# Nanobody design against HybE

The target was the bacterial hydrogenase-2 operon protein HybE.

Target sequence: MHSEFPHDEPPEQGMAAGRVGFDSDPAAQLIAQYQQIATGEMHDLPFYRAGIPVSAVMRPFDGQWIGCVLTPWMLSVVILPGPDQAWPARKIGDRLALQLPRGNMTFMVGELPQSGQLLSCSLMSPLDPHLEAEQAEQLMRDTLTMLLSLPVTETHEVDLSRRALFSRRG

Starting nanobody (numbered sequentially, not by an antibody scheme): EVKLVESGGGLVQPGGSLRLSCAASGFDFSINNMGWYRQTPGKQRDLVADIFDNGRTRYGDSVKGRFTISRDNTKNTVYLQMNSLKPEDTAVYYCAAIVFIGHGKVYWGQGTQVTVSS

In silico complex, binder last:
């Protein structure tokens, strides 16, 4: 292995590898990865908000990790595989519909250097230029609470989005 | 591999118009913010216009009302219509794809020169 070459070159089609899930809360790993990303090209863009910290909150939900990530440029909902899940390889940028307690949301397949495949849904990209750090962090927490706390009071079709998304649930 | 290829730059007189195009490949065009940025020597790249995956647009203050960004997701192409050009619009214009999902990456084209001079 030569130190002058990257260890991993993305395929032309941009596949995110399949992976087994996280046994413990991945929030700290997400924060570390996004802090590293924030030192690169995103830092130099006009919408980069230097006063906004990288933050993440994650909770277990229905066998996976769901949470929100706040960075100097975005607020997003993310899903990572839970301890008993194995996700198949997926094409980066593919869209998957998930049924959450608040309703259907469309997520997109992405990949992070260390945590691997994730699903994400951008809520604010780029951030509102008038949004202050304290407000942004509160919005992050409120969003996660809202996504998970409202009961589905009507019987909806058999959680079809969960079955379409995760092979383990089949 | 992600590739962005700009075209349509050139020399134009004040008050004239140009239309820039940026052909994108190597990623799902419909999921990313696309934009045009410009750079003059010695300065950082400035936002000219962004267009989001839902069609929402944003413009830099100095170009609002004169420039129009659009996208054609079936052709993986973003456009910048530049009208009423002024000498201060002279710059290298870069197409950008800003991937907010996952790794948070910016992909840049090679740039195309726009020169507004009489």
């Amino acid at each position: 292995m030569h130190s002058e070459f990257p260890h991993d070159e993305p395929p032309e089609q941009g596949m995110a590898a399949g992976r087994v899930g996280f046994d413990s809360d991945p929030a700290a790993q997400l924060i570390a990865q996004y802090q590293q990303i924030a030192t690169g090209e995103m830092h130099d863009l006009p919408f980069y908000r230097a006063g906004i910290p990288v933050s993440a909150v994650m909770r277990p939900f229905d066998g996976q990790w769901i949470g929100c990530v706040l960075t100097p440029w975005m607020l997003s909902v993310v899903i990572l595989p839970g301890p008993d899940q194995a996700w198949p390889a997926r094409k980066i940028g593919d869209r998957l519909a998930l049924q959450l307690p608040r309703g259907n949301m469309t997520f997109m397949v992405g990949e992070l250097p260390q945590s691997g495949q994730l699903l994400s849904c951008s809520l604010m990209s780029p951030l509102d230029p008038h949004l202050e750090a304290e407000q942004a962090e509160q919005l992050m927490r409120d969003t996660l609470t809202m996504l998970l706390s409202l009961p589905v009071t009507e019987t909806h079709e058999v959680d079809l989005s969960r079955r379409a998304l995760f092979s383990r649930r089949g | 591999e992600v590739k962005l290829v700009e075209s349509g730059g050139g020399l134009v007189q004040p008050g004239g118009s140009l239309r820039l195009s940026c052909a994108a490949s190597g990623f799902d065009f419909s999921i990313n913010n696309m934009g045009w940025y410009r750079q003059t020597p010695g300065k950082q790249r400035d936002l000219v216009a962004d267009i989001f995956d839902n069609g929402r647009t944003r413009y830099g203050d100095s170009v609002k009302g004169r420039f129009t960004i659009s996208r054609d997701n079936t052709k993986n192409t973003v456009y910048l219509q530049m009208n009423s050009l002024k000498p201060e619009d002279t710059a290298v214009y870069y197409c950008a794809a800003i991937v907010f999902i996952g790794h948070g990456k910016v992909y840049w084209g090679q740039g195309t020169q726009v020169t507004v001079s009489s």

All structures and binding effects described here were computed, not measured in a laboratory.

## CDR3 and its neighbouring loops

Round 1 made two changes in the binder's CDR3, H103->G and G104->D. H103 had only brushed target I37, E111 and L112, and G104 target I37 and M42. The pair was predicted to bind more tightly and became the parent sequence. G103 kept the same faint contacts, while D104 lay against target M42 and hydrogen-bonded to W73. A carboxylate is a good acceptor for tryptophan's ring NH, which may explain the gain, though neither change was tested alone.

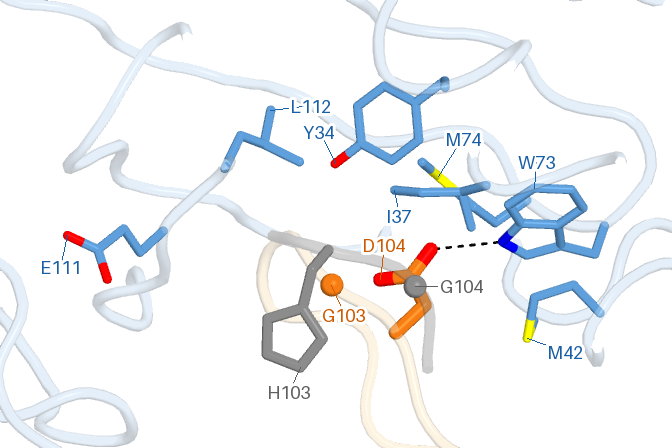
H103->G and G104->D near target I37, M42, W73 and E111, with old side chains gray, new ones orange and target residues blue. Here and below, any dashes link polar atoms that lie close in one sampled model; some don't hold up in repeat predictions, and the text doesn't count them.

Round 2 tried I101->L, where the isoleucine had rested on target I92 and M108. The calculation disfavored it. Leucine kept the M108 contact and made a backbone hydrogen bond with target E111, but lost I92, perhaps because its different branching fitted the patch less well.

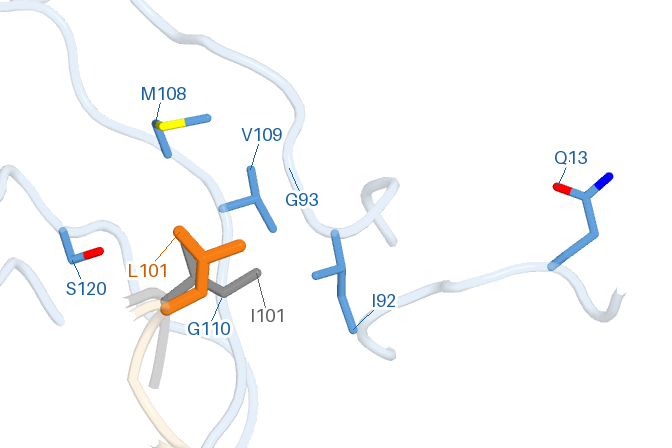
I101->L beside target I92, G93 and M108.

Round 3 combined D50->E in CDR2 with G102->Y. D50 had grazed target P126, and the G102 backbone had hydrogen-bonded to target Y34. The result was a large predicted loss, with no reliable placement of the binder. A bulky ring may not have fitted where glycine brought the backbone close to Y34, although D50->E could have contributed.

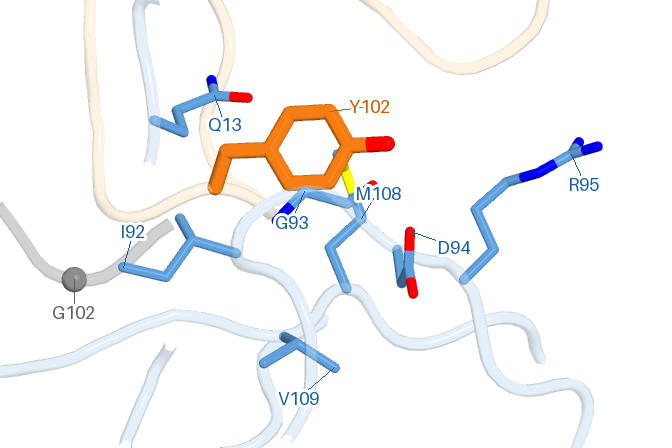
G102->Y laid onto the earlier design's pose, with target I92, G93, R95 and M108.

In round 4, I31->S replaced a CDR1 residue that had lain against target R95 and M108. The variant was predicted to bind more weakly. Serine barely reached R95, and binder I101 also lost M108, suggesting that the larger nonpolar side chain had supported packing across this patch.

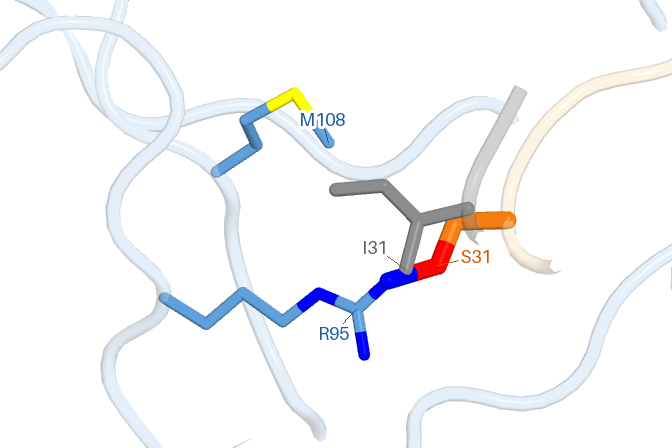
I31->S beside target R95 and M108.

Round 5 reversed a CDR2 charge with R58->D. The arginine had hydrogen-bonded to the backbone of target P126. The modelled interface improved, and the change entered the parent sequence. D58 made no lasting target contact, but binder F52 gained target F47, and binder F100 gained target M42 and F47. The benefit was probably indirect, with removal of the long arginine letting these rings settle.

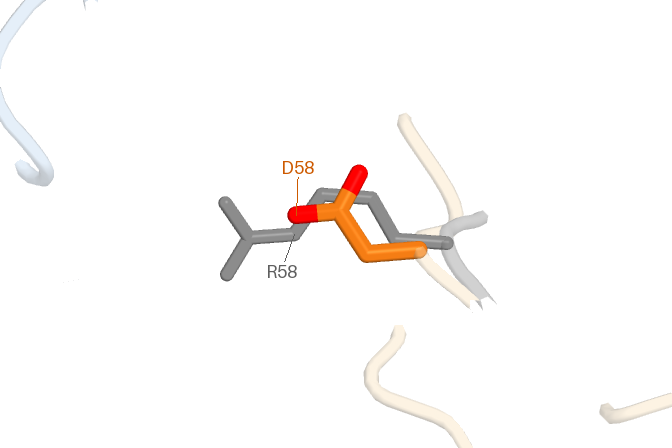
R58->D with the old binder laid onto the new pose and no target residue near enough to draw.

## The surface around target Y34, F47 and E111

Round 6 introduced G103->Y, where the glycine had by then formed a backbone-to-backbone hydrogen bond with target E111. It was strongly disfavored by the calculation. The tyrosine packed against target I37, L112 and P113, and the binder shifted, its F100 leaving target M42, F47 and W73 for M108 and S120. Accommodating the new ring apparently pulled F100 out of its hydrophobic site.

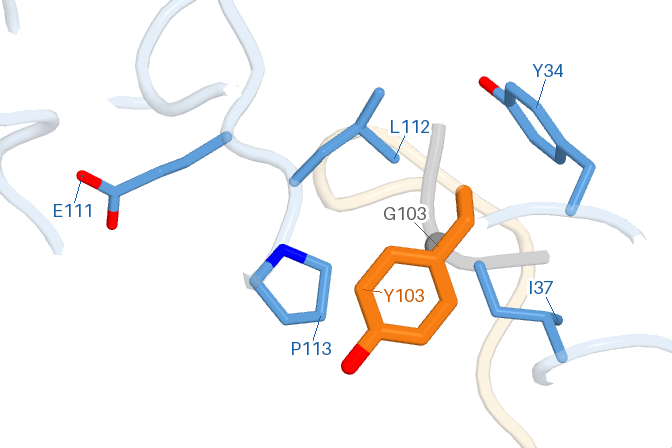
G103->Y among target I37, E111, L112 and P113.

Round 7 paired G103->Y with D28->I in CDR1. D28 had lightly touched target Q13 and K91, while G103 had its bond to target E111. The modelled interface deteriorated sharply. I28 reached target E9 and Y103 met target I37 and L112, but the binder moved and F100 lost the same partners as in round 6. That resemblance pointed to the tyrosine as the likely cause.

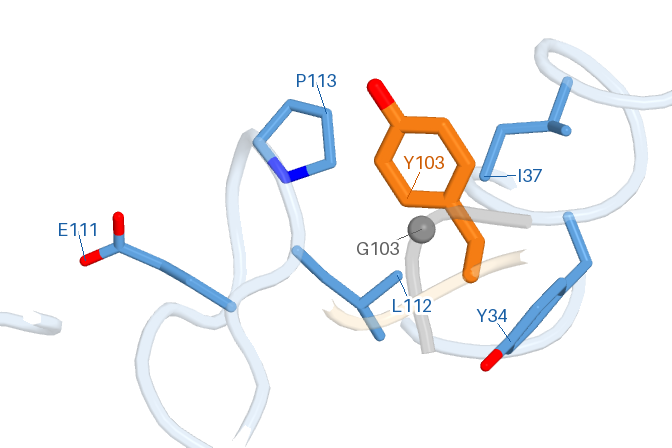
G103->Y in the paired variant, near target Y34, I37 and L112.

Round 8 made D50->I and F52->L in CDR2. D50 had skimmed target P46 and F47, and F52 had packed against target F47 and P126. The pair gave a predicted loss. I50 picked up F47, L52 retained only P126, and binder V106 lost target L45. Aliphatic packing may have been a poor substitute for contact between two aromatic rings, but the changes were not separated.

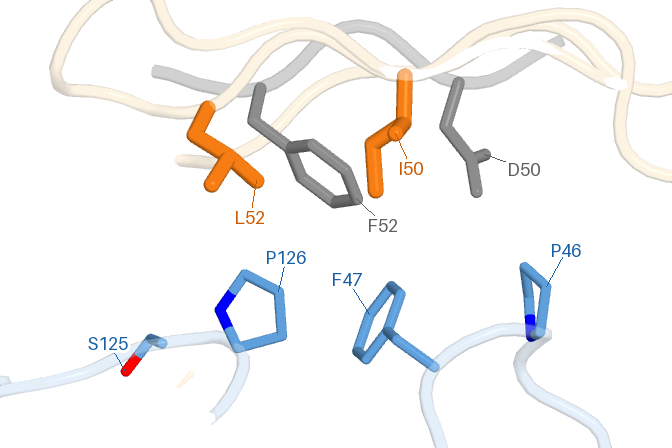
D50->I and F52->L near target P46, F47 and P126.

Round 9 tested G102->A with D104->N. G102 had supplied the backbone bond to target Y34, while D104 had touched target M42 and W73 and hydrogen-bonded to the latter. Binding was predicted to be much weaker, and no dependable complex emerged. Even a methyl group might crowd position 102 or restrict its backbone, and a neutral amide might partner W73 less well. Either could have been responsible.

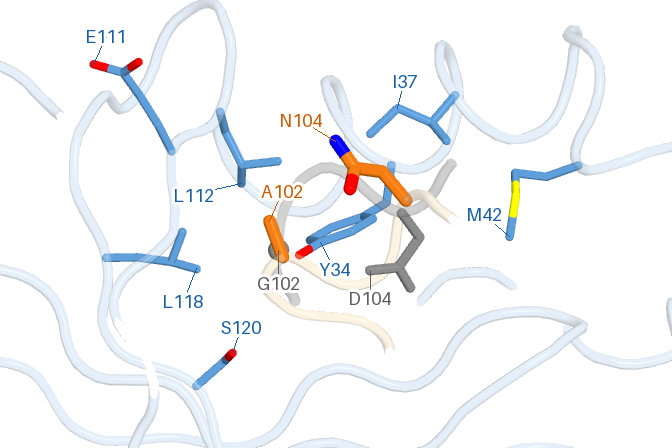
G102->A and D104->N near target Y34, I37 and M42.

In round 10, I101->G removed a side chain that had leaned on target M108. The calculation favored the change, and it was carried into the parent sequence. G101 only brushed target Y34 and S120, but binder R56 gained a hydrogen bond to the target L127 backbone, and binder F100 gained target P126. Given the predicted loss with leucine, room or flexibility here seemed more useful than hydrophobic bulk.

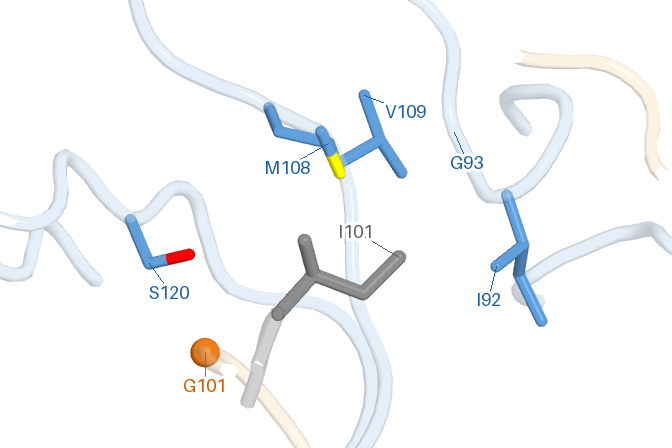
I101->G near target I92, M108 and S120.

Round 11 joined G102->Y to V106->D. G102 had bonded to target Y34, and V106 had sat against target L45. A large predicted loss followed, and the binder could not be placed with confidence. Crowding at 102 was again plausible, as was the cost of putting a charge beside a leucine.

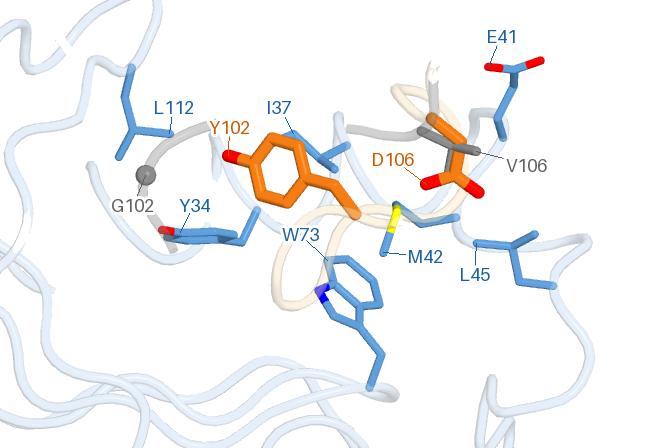
G102->Y and V106->D laid onto the earlier design's pose, with target Y34, M42, L45 and W73.

## The CDR1 and CDR2 flanks

Round 12 combined F29->N with V106->L. F29 had covered target I92, G93 and M108, and V106 had touched target L45. The variant was predicted to bind far more weakly. N29 lost I92, and L106 met target E41 instead of L45. Binder S30 gained a hydrogen bond to target R95 and binder I98 reached L45, but the contacts gained in round 10 disappeared, as did that of binder Y37 with L45. A small polar amide probably covered the nonpolar patch poorly, though the leucine may have shared the blame.

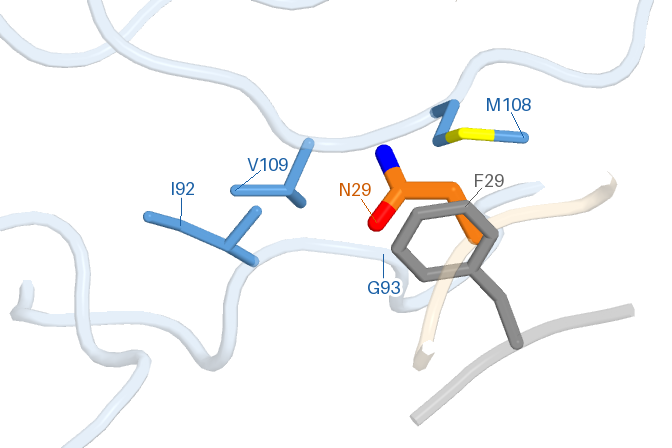
F29->N beside target I92, G93 and M108.

Round 13 made D53->S at a CDR2 position with no persistent target contact. The modelled interface deteriorated greatly. Serine made no such contact either, yet the binder shifted, parting its F29 from target G93, its R56 from target L127 and its F100 from target P126. New contacts with target M74, R95 and M108 did not compensate. The contacts at position 53 did not explain this result, although the aspartate may have helped shape the loop.

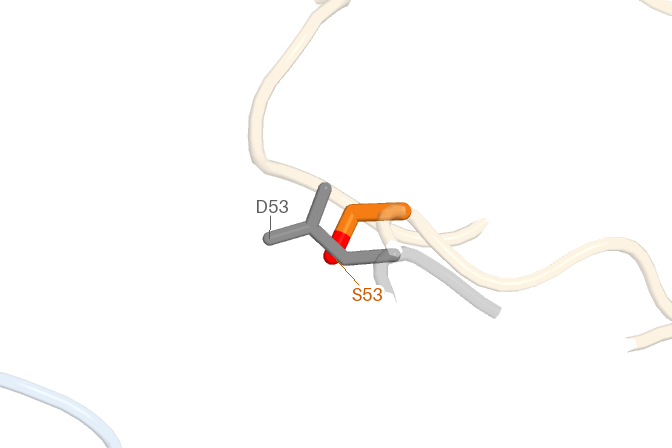
D53->S, with no target residue close enough to be shown.

Round 14 tried R56->K. The arginine had hydrogen-bonded to the target L127 backbone and rested on P129. The calculation strongly disfavored the change. Lysine held neither contact, and the binder moved, losing Y37 packing on target L45 and F100 packing on target P126. Positive charge alone seemed insufficient without arginine's reach and flat, hydrogen-donating end group.

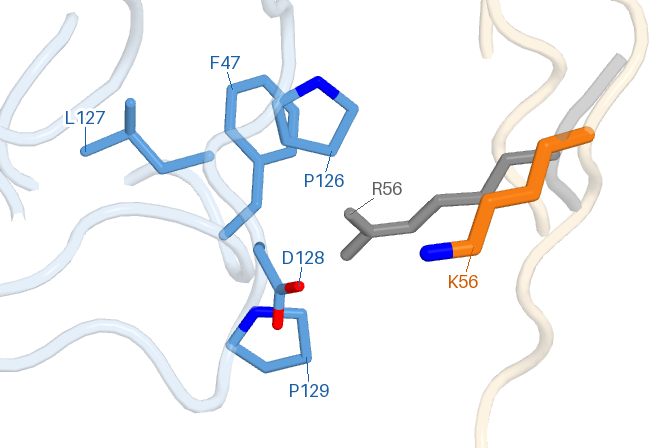
R56->K near target P126, L127, D128 and P129.

Round 15 paired R56->G with V106->R, replacing the residues that had held target L127 and P129 on one side and L45 on the other. The predicted loss was large. R106 still touched L45, but G56 had no stable partner, and in the shifted complex binder F100 lost target M42. Round 14 suggested that losing R56 could have been enough, leaving the effect of V106->R uncertain.

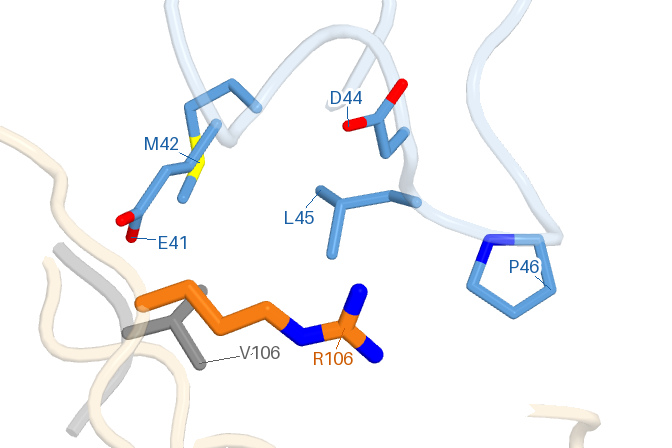
V106->R near target E41, M42 and L45.

## The site between target W73 and P126

Round 16 made F100->Q in CDR3. The phenylalanine had nestled among target M42, F47, W73, S125 and P126. The variant was predicted to bind more weakly, so the parent sequence stood. Glutamine touched target M74 and hydrogen-bonded to S125, while the binder shifted and its R56 lost target L127. One polar bond apparently could not replace a ring spanning this largely nonpolar site.

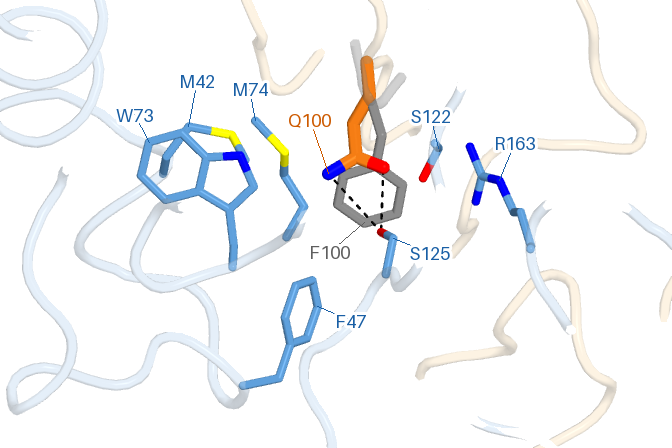
F100->Q among target M42, F47, W73, M74 and S125.

## The whole interface

The best design carried R58->D, I101->G, H103->G and G104->D. It had a confidently modelled interface and was predicted to bind much more tightly than the starting nanobody.

Final sequence: EVKLVESGGGLVQPGGSLRLSCAASGFDFSINNMGWYRQTPGKQRDLVADIFDNGRTDYGDSVKGRFTISRDNTKNTVYLQMNSLKPEDTAVYYCAAIVFGGGDKVYWGQGTQVTVSS

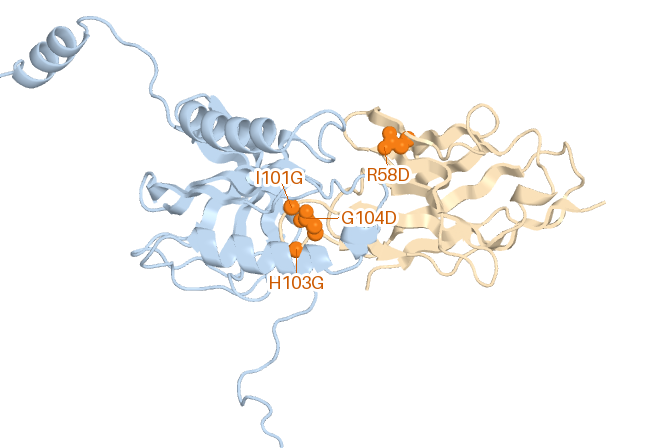
The final complex, with the target pale blue, the binder pale orange and side chains that differ from the start as orange spheres.

The predictions favored a hydrophobic centre, with binder F100 among target M42, F47, W73 and P126, supported by aromatic F52 and nonpolar I98. Next to it they favored glycines at binder positions 101 to 103, with the G102 backbone bonded to target Y34, followed by D104 as an acceptor for target W73.

On the flanks, the favored design used binder F29 to cover target I92 and M108, and binder R56 to hold the target L127 backbone. Binder Y37, L47, V106 and W108 enclosed target L45 and P46, with W108 also hydrogen-bonding to target E41. Aspartate was preferred over serine at binder position 53 and over arginine at 58, despite making no steady contact.

The calculations argued against tyrosine at binder position 103, polar replacements for the packing residues, and even the conservative change of R56 to lysine. Every variant that replaced G102 or V106 was strongly disfavored, although each carried a second change. New contacts did not pay off in the predictions when they came with displacement of F100 or R56.